User: A phenylalanine sits on a helix of my target, the PHD finger protein ALFIN-LIKE, and an 86-residue minibinder lies across it. Here are the sequences.

Target: MDGGAPYNPRTVEEVFRDFKGRRAGLIKALTTDVEEFYQQCDPEKENLCLYGFPSEQWEVNLPAEEVPPELPEPALGINFARDGMQEKDWLSLVAVHSDVWLLSVAFYFGARFGFDKTDSEGLGMIFNSLSLI

Starting binder: SKAEDLIEIKDILNQMIFEDYDEDDYPAVAIEIYEIVKRSGISYDIVEALLKQYVSAAKHYYAVDGDFDEEAIEDFEEIILEKLKQ

Structure prediction before any mutation:
């Protein structure tokens, strides 16, 4: 059962750094890498999710196998909507989902590691000012 | 456009998380979101997924507040989803 120390952020500063890394990854998917991202979201595949990582990378992949998943899940099945709307609208949909996913992950860590109300409110104000869209 | 309507919904939901809304306002806010969804043509599945993400975020954001009424947030979600089935 012991896999070593968890890599989860534990302080406000670490949560903010985790948030910024995941956000940077998602920005790449929606801007500089958008052609590759769009192509990977094949409507004919199973439901797919867009993930951002603290390493500033993004990934399109199946949802987590664990039930319940360790982290809040991104929106499921973004690929199913891709060809049913204009590309700009679809990218906006993905960005809206990804914004709330970033908030969900950050606040999940805050709740898990016992941030007080002041810490959570400060992070919330900062994160809202850094939304993807 | 759908993009503009999605942004409007996001702004309303963000406001709920970061402002101290009175639970008495939730039905009116739910109706406002419903009207945007109906005029935009955004599918029920998309709206449901977004609401579930926001409810999860709200629960985590308020986890440190001993007075947080988790049931009120779930009622807000249910009001919107029930309206959309009509």
């Amino acid at each position: 059962m012991d896999g070593g120390a968890p890599y989860n952020p534990r302080t406000v500063e670490e949560v903010f750094r985790d948030f910024k890394g995941r956000r940077a990854g998602l920005i790449k998917a929606l801007t500089t890498d958008v052609e590759e991202f769009y192509q990977q979201c094949d409507p004919e595949k199973e439901n797919l999710c867009l993930y951002g990582f603290p390493s500033e990378q993004w990934e399109v992949n199946l949802p987590a196998e664990e039930v319940p998943p360790e982290l809040p899940e991104p929106a499921l099945g973004i690929n199913f909507a891709r060809d049913g709307m204009q590309e700009k609208d679809w990218l906006s949909l993905v960005a809206v989902h990804s914004d709330v996913w970033l908030l969900s992950v950050a606040f999940y860590f805050g709740a898990r590691f016992g941030f007080d109300k002041t810490d959570s409110e400060g992070l919330g104000m900062i994160f809202n000012s850094l939304s993807l869209i | 456009s759908k993009a503009e309507d999605l942004i409007e919904i996001k702004d309303i939901l963000n406001q709920m998380i970061f402002e101290d809304y009175d639970e008495d306002d939730y039905p009116a806010v739910a109706i406002e979101i419903y009207e945007i969804v109906k005029r935009s043509g955004i599918s029920y599945d998309i709206v449901e997924a977004l609401l579930k993400q926001y409810v999860s975020a709200a629960k985590h954001y308020y986890a440190v507040d001993g007075d947080f009424d988790e049931e009120a947030i779930e009622d807000f979600e249910e009001i919107i989803l029930e309206k959309l089935k009509q």

How do the two fit together?

Advisor: That phenylalanine is the target's F107, contacted by binder F18, H60 and Y61. The binder's first and third helices, plus the loop after the third, lie along a mostly helical surface that includes target D89, L93, H97 and K117. All structures and binding effects here are computed rather than measured, so they may be mistaken.

User: Binder S56, in helix 3, has no steady contact with the target. Would you expect S56H to help the binder engage?

Advisor: No, it should hinder engagement severely. The mutant has no reliably predicted position on the target. A histidine ring may be too bulky here, though no lost contact explains the result.

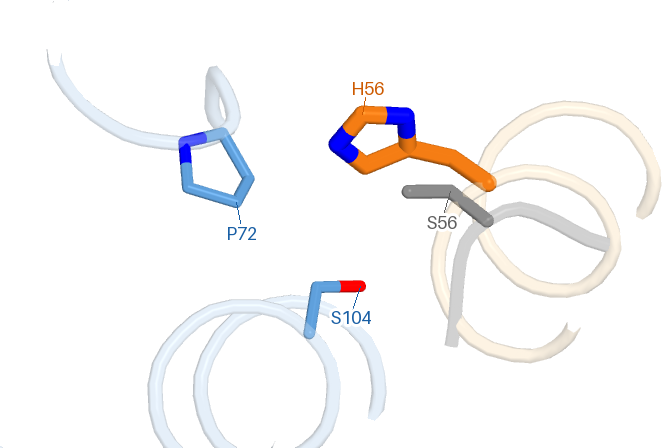
S56H near target P72 and S104, with the old side chain gray, the new one orange and target residues blue. Dashes in these pictures mark polar contacts in a single prediction; the text follows the consensus of the predictions, so the two can differ.

User: Binder L50, on the same helix, rests against target V96 and H97. Is complex formation favoured or disfavoured by L50V?

Advisor: Strongly disfavoured in the prediction, which leaves the arrangement of the complex uncertain. Valine is shorter and branches close to the backbone, so it probably cannot fill leucine's space.

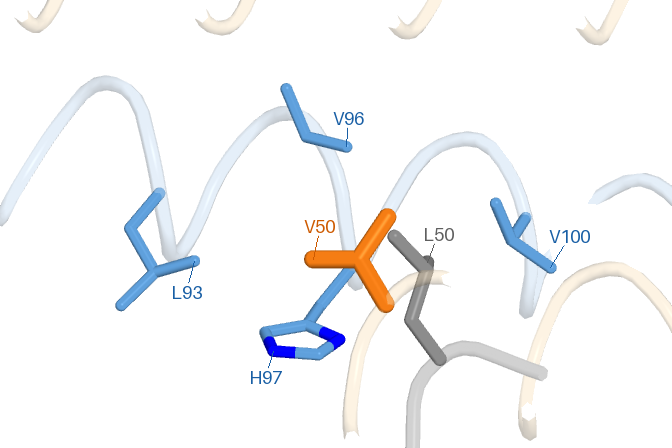
L50V with target L93, V96, H97 and V100.

User: Binder Q53 hydrogen bonds to both the backbone and side chain of target H97 and touches V100. What does Q53R do to affinity?

Advisor: It lowers predicted affinity sharply, and no dependable binding mode emerges. Glutamine's amide can both donate and accept hydrogen bonds. Arginine's longer, charged side chain only donates, and probably cannot reproduce that pairing.

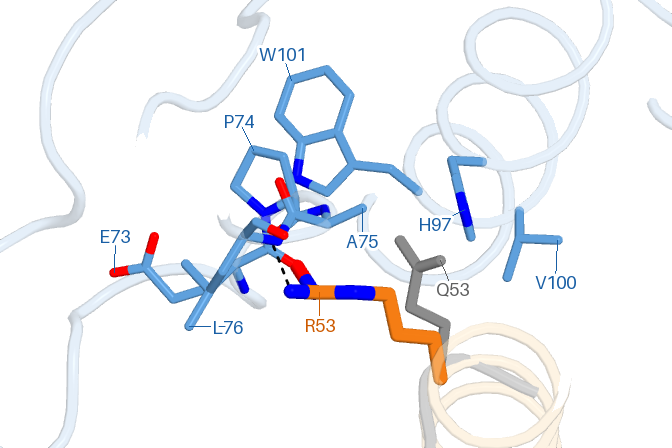
Q53R with target A75, H97, V100 and W101.

User: Binder F18, in helix 1, contacts target F107, G124 and N128, while binder Y54 lies against V100. What's the likely effect of F18Y with Y54F?

Advisor: Likely a loss in binding. Y18 keeps target F107 and G124 but trades N128 for L103, and F54 only grazes V100. Binder H60 gains target P72, V64 moves from K117 to G110 and A111, and Y61 loses E121. The two hydroxyl changes seem to shift the fit, but neither can be blamed alone. The starting design remains the running best.

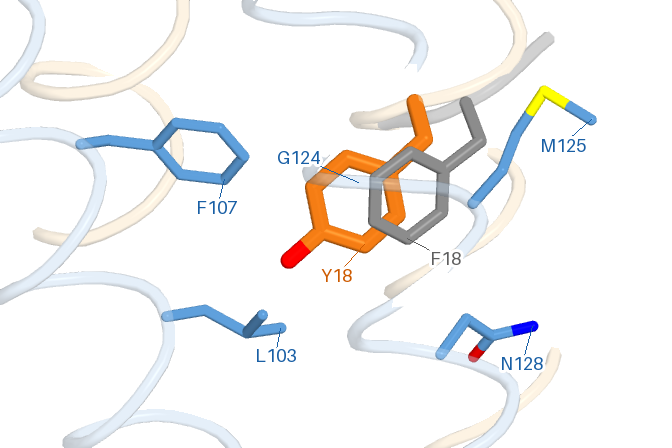
F18Y with target L103, F107, G124 and N128.

User: Binder Y61 touches target F107, S120 and E121, and L50 sits against V96 and H97. If we make L50T and Y61F, do we lose affinity?

Advisor: Yes, predicted affinity falls steeply, and the binder cannot be placed with confidence. Threonine shares valine's short, branched shape and may leave a similar gap, but the missing tyrosine hydroxyl could also contribute.

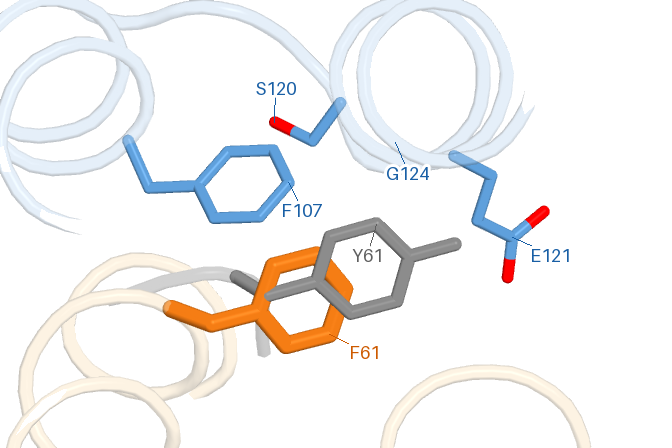
Y61F with target F107, S120, E121 and G124.

User: Binder Y54 covers target V100, and Y61 spans F107, S120 and E121. Will Y54L with Y61F let the binder engage more strongly?

Advisor: No, it is expected to engage less strongly, and its placement is uncertain. Both tyrosines may supply useful shape or polarity, although this pair cannot separate their roles.

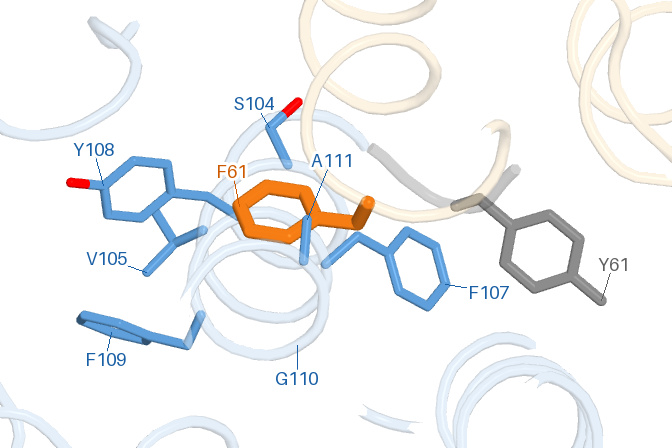
Y61F laid onto the earlier design's pose, near target S104, F107, Y108 and A111.

User: Binder K2, at the start of helix 1, lies against target D89. Would you expect K2F to help engagement?

Advisor: Yes, it should help a great deal. F2 still touches target D89, while binder L6 adds S92 and V96 to its contact with L93, and binder V64 leaves K117. Lysine beside aspartate looks attractive, but that pair shows no salt bridge, and a flat ring may seat this end of the helix better. K2F becomes the running best.

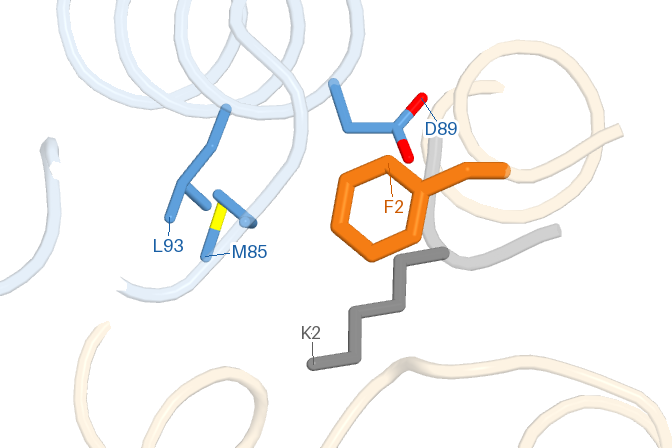
K2F with target M85, D89 and L93.

User: Binder F2 now touches target D89, and binder I46, in helix 3, touches L93. Is complex formation favoured by F2E with I46V?

Advisor: It is predicted to be heavily disfavoured, with no trustworthy model of the complex. Glutamate could be repelled by target D89, and valine offers L93 less surface. Either or both may be responsible.

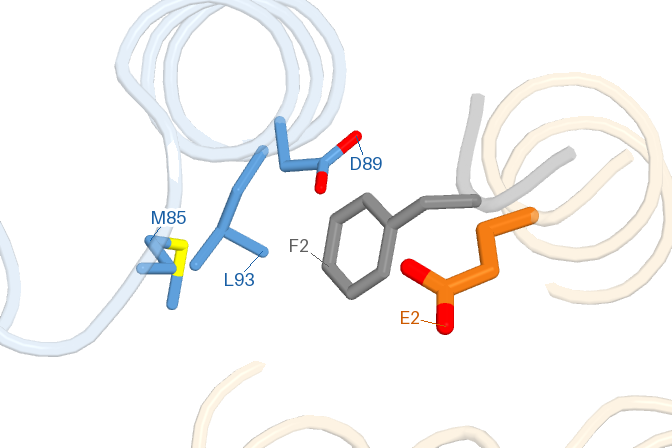
F2E with target M85, D89 and L93.

User: Binder D65, in the loop, touches target K117 and forms a salt bridge with it. What does D65N do to affinity?

Advisor: Nothing meaningful; predicted affinity holds steady. N65 still touches K117 without the charge pairing. Elsewhere, binder K10 gains a salt bridge to target D99, and binder Y61 loses E121. The loop's salt bridge seems dispensable, or its loss is offset. The running best keeps D65.

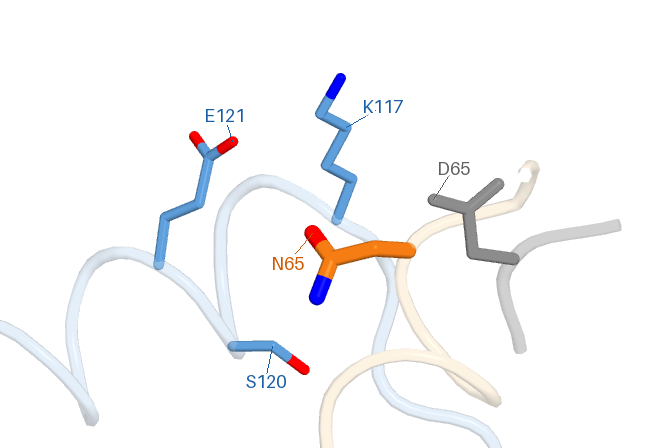
D65N with target K117, S120 and E121.

User: Binder A3 just brushes target S92. What's the likely effect of A3W?

Advisor: Likely a large loss in binding, with no settled fit to the target. A small residue with little contact does not guarantee spare room, and tryptophan probably crowds helix 1 against the target.

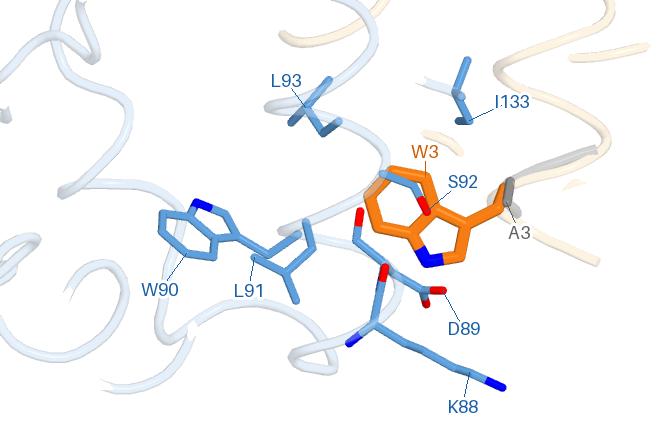
A3W laid onto the earlier design's pose, near target D89, S92, L93 and I133.

User: Binder I7 rests on target I133. If we make I7L, do we lose affinity?

Advisor: No, affinity is predicted to be kept. L7 touches the same isoleucine, and binder K10 gains a salt bridge to target D99. Either hydrophobic shape seems to serve here. With no clear gain, I7 stays.

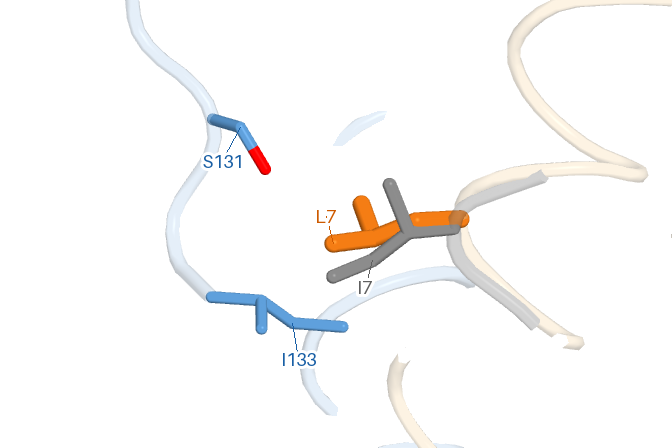
I7L with target S131 and I133.

User: Binder H60 sits against target F107 and Y108. Will H60L let the binder engage more strongly?

Advisor: Yes, more strongly in the prediction. L60 keeps both aromatic partners and adds target S104, while binder K10 picks up I133. Leucine's nonpolar surface probably suits the two rings better than polar histidine does. H60L joins K2F in the running best.

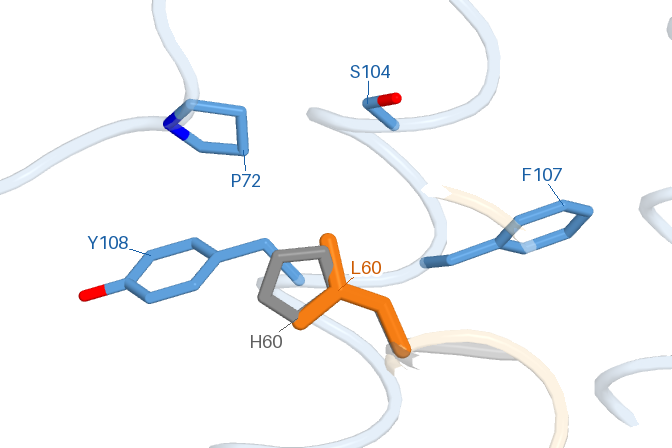
H60L with target P72, S104, F107 and Y108.

User: Binder L6 contacts target S92, L93 and V96. Binder Q53 hydrogen bonds to H97 and lies against it and V100. Would you expect L6A with Q53M to help?

Advisor: No, it should hinder engagement greatly, and the predicted docking is unreliable. Alanine removes most of a hydrophobic side chain, and methionine cannot replace the amide's hydrogen bonds. Both are plausible causes.

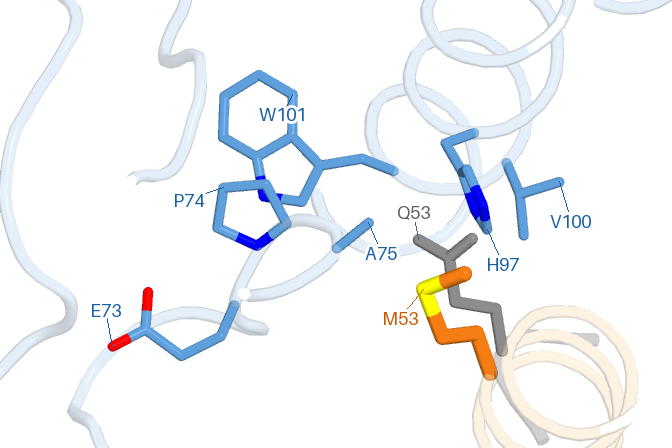
Q53M laid onto the earlier design's pose, near target A75, H97, V100 and W101.

User: Binder L60 touches target S104, F107 and Y108. Is complex formation favoured or disfavoured by L60S?

Advisor: Disfavoured, as modelled. S60 retains only F107. Binder K10 trades target I133 for D99, F18 gains L103 and V64 gains A111, evidently without making up the loss. Together with the histidine comparison, this suggests position 60 needs both bulk and nonpolar character.

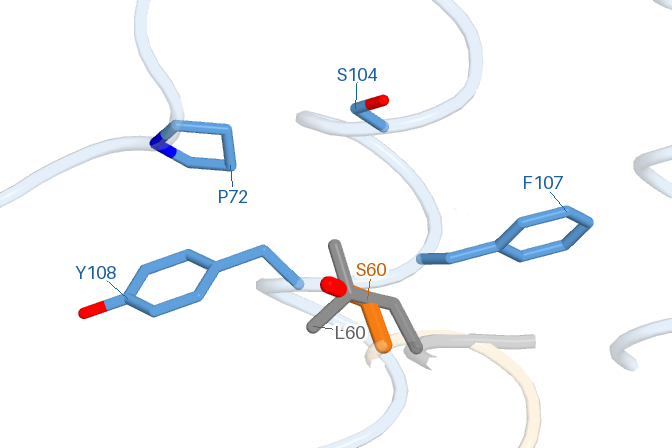
L60S with target S104, F107 and Y108.

User: Binder L50 lies against target V96 and H97. What does L50T alone do to the affinity of the running best?

Advisor: It lowers predicted affinity. T50 touches and hydrogen bonds to target H97 but loses V96, and binder Q53 gives up its hydrogen bond to the H97 side chain. The new bond apparently just displaces an existing one. As with valine, a short, branched residue seems unable to match leucine's reach.

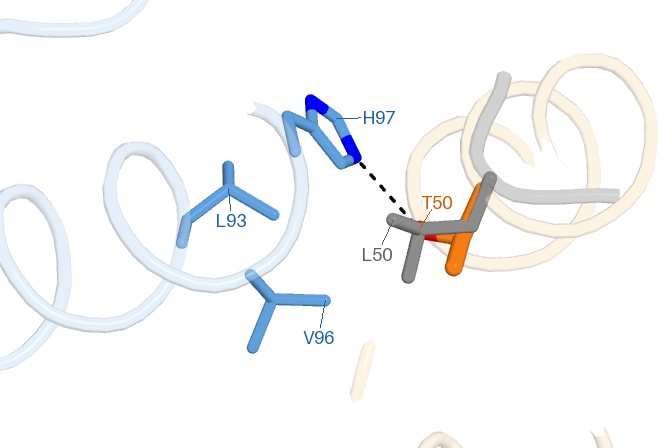
L50T with target L93, V96 and H97.

User: Binder N14 hydrogen bonds to target N128, and binder V64, in the loop, currently touches F115 and K117. What's the likely effect of N14Q with V64M?

Advisor: Likely a gain in binding. Q14 keeps the bond to N128, and M64 contacts target F107, G110, A111, F115 and S120. Binder K10 gains target D99, while Y61 loses E121. Long, flexible methionine plausibly fills a largely nonpolar hollow that valine cannot, but neither substitution is seen alone, so the credit is shared. Both enter the running best.

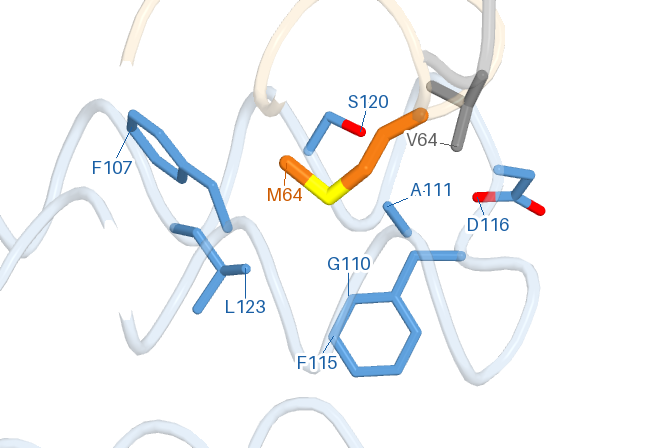
V64M with target F107, G110, A111, F115 and S120.

User: Binder I46 contacts target L93, and D65 now only skims K117. If we make I46E and D65N, do we lose affinity?

Advisor: No, computed affinity is about the same. E46 still touches L93, perhaps through its methylene groups. N65 hydrogen bonds to target S120, which binder Y61 no longer touches. Both positions seem tolerant, although opposing effects could cancel. Neither substitution is carried forward.

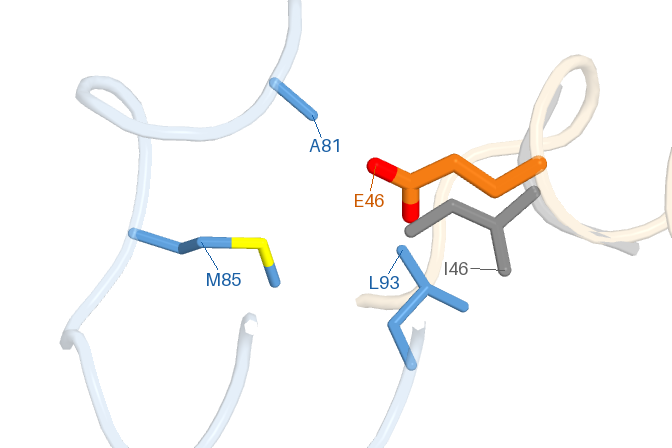
I46E with target A81, M85 and L93.

User: Binder Y61 lies against target F107 and S120. Will Y61V let the binder engage more strongly?

Advisor: No, less strongly according to the prediction. V61 touches only F107. Binder I17 also loses target F107, and Q53 no longer presses against H97. The large tyrosine side chain probably helps hold the neighbouring contacts in place.

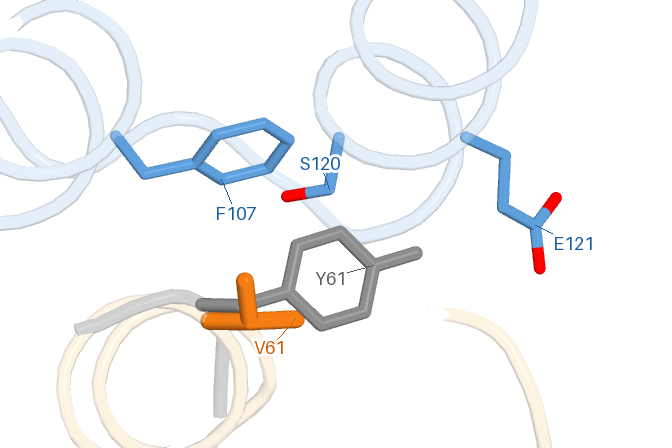
Y61V with target F107, S120 and E121.

User: Which design comes out best overall?

Advisor: The one carrying K2F, N14Q, H60L and V64M. It is predicted to bind far better than the starting design, with a confidently modelled interface.

Final binder: SFAEDLIEIKDILQQMIFEDYDEDDYPAVAIEIYEIVKRSGISYDIVEALLKQYVSAAKLYYAMDGDFDEEAIEDFEEIILEKLKQ

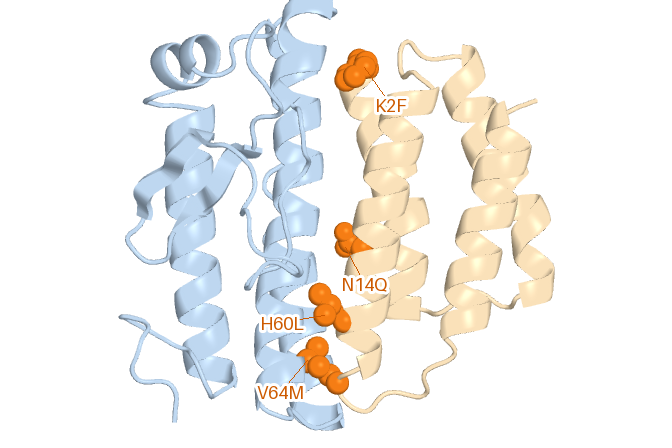
The whole final complex, with the target pale blue, the binder pale orange and side chains that differ from the start as orange spheres.

User: What does this target want from a binder?

Advisor: The predictions favour a close, mostly nonpolar cluster around target F107, formed by binder I17, F18, L60, Y61 and M64. Leucine suits position 60 better than histidine or serine, and tyrosine suits 61 better than valine. Methionine at 64 reaches toward target A111 and F115, though its benefit appears only together with Q14, which hydrogen bonds to N128.

In the middle, they favour binder L50 against target V96 and H97, and Q53 with its amide bonded to H97. Binder Y54 over target V100 is worth keeping, although it is changed only in pairs. At the far end, they favour phenylalanine at binder position 2 beside target D89, with L6 covering S92, L93 and V96. Positions 7, 46 and 65 appear more forgiving.

They argue against bulky rings at binder positions 3 and 56, short branched residues at 50, and arginine at 53. Glutamate at 2 and methionine at 53 are also suspect, on paired evidence only. Overall, the predictions favour filling the surface snugly while preserving the hydrogen bonds to target H97.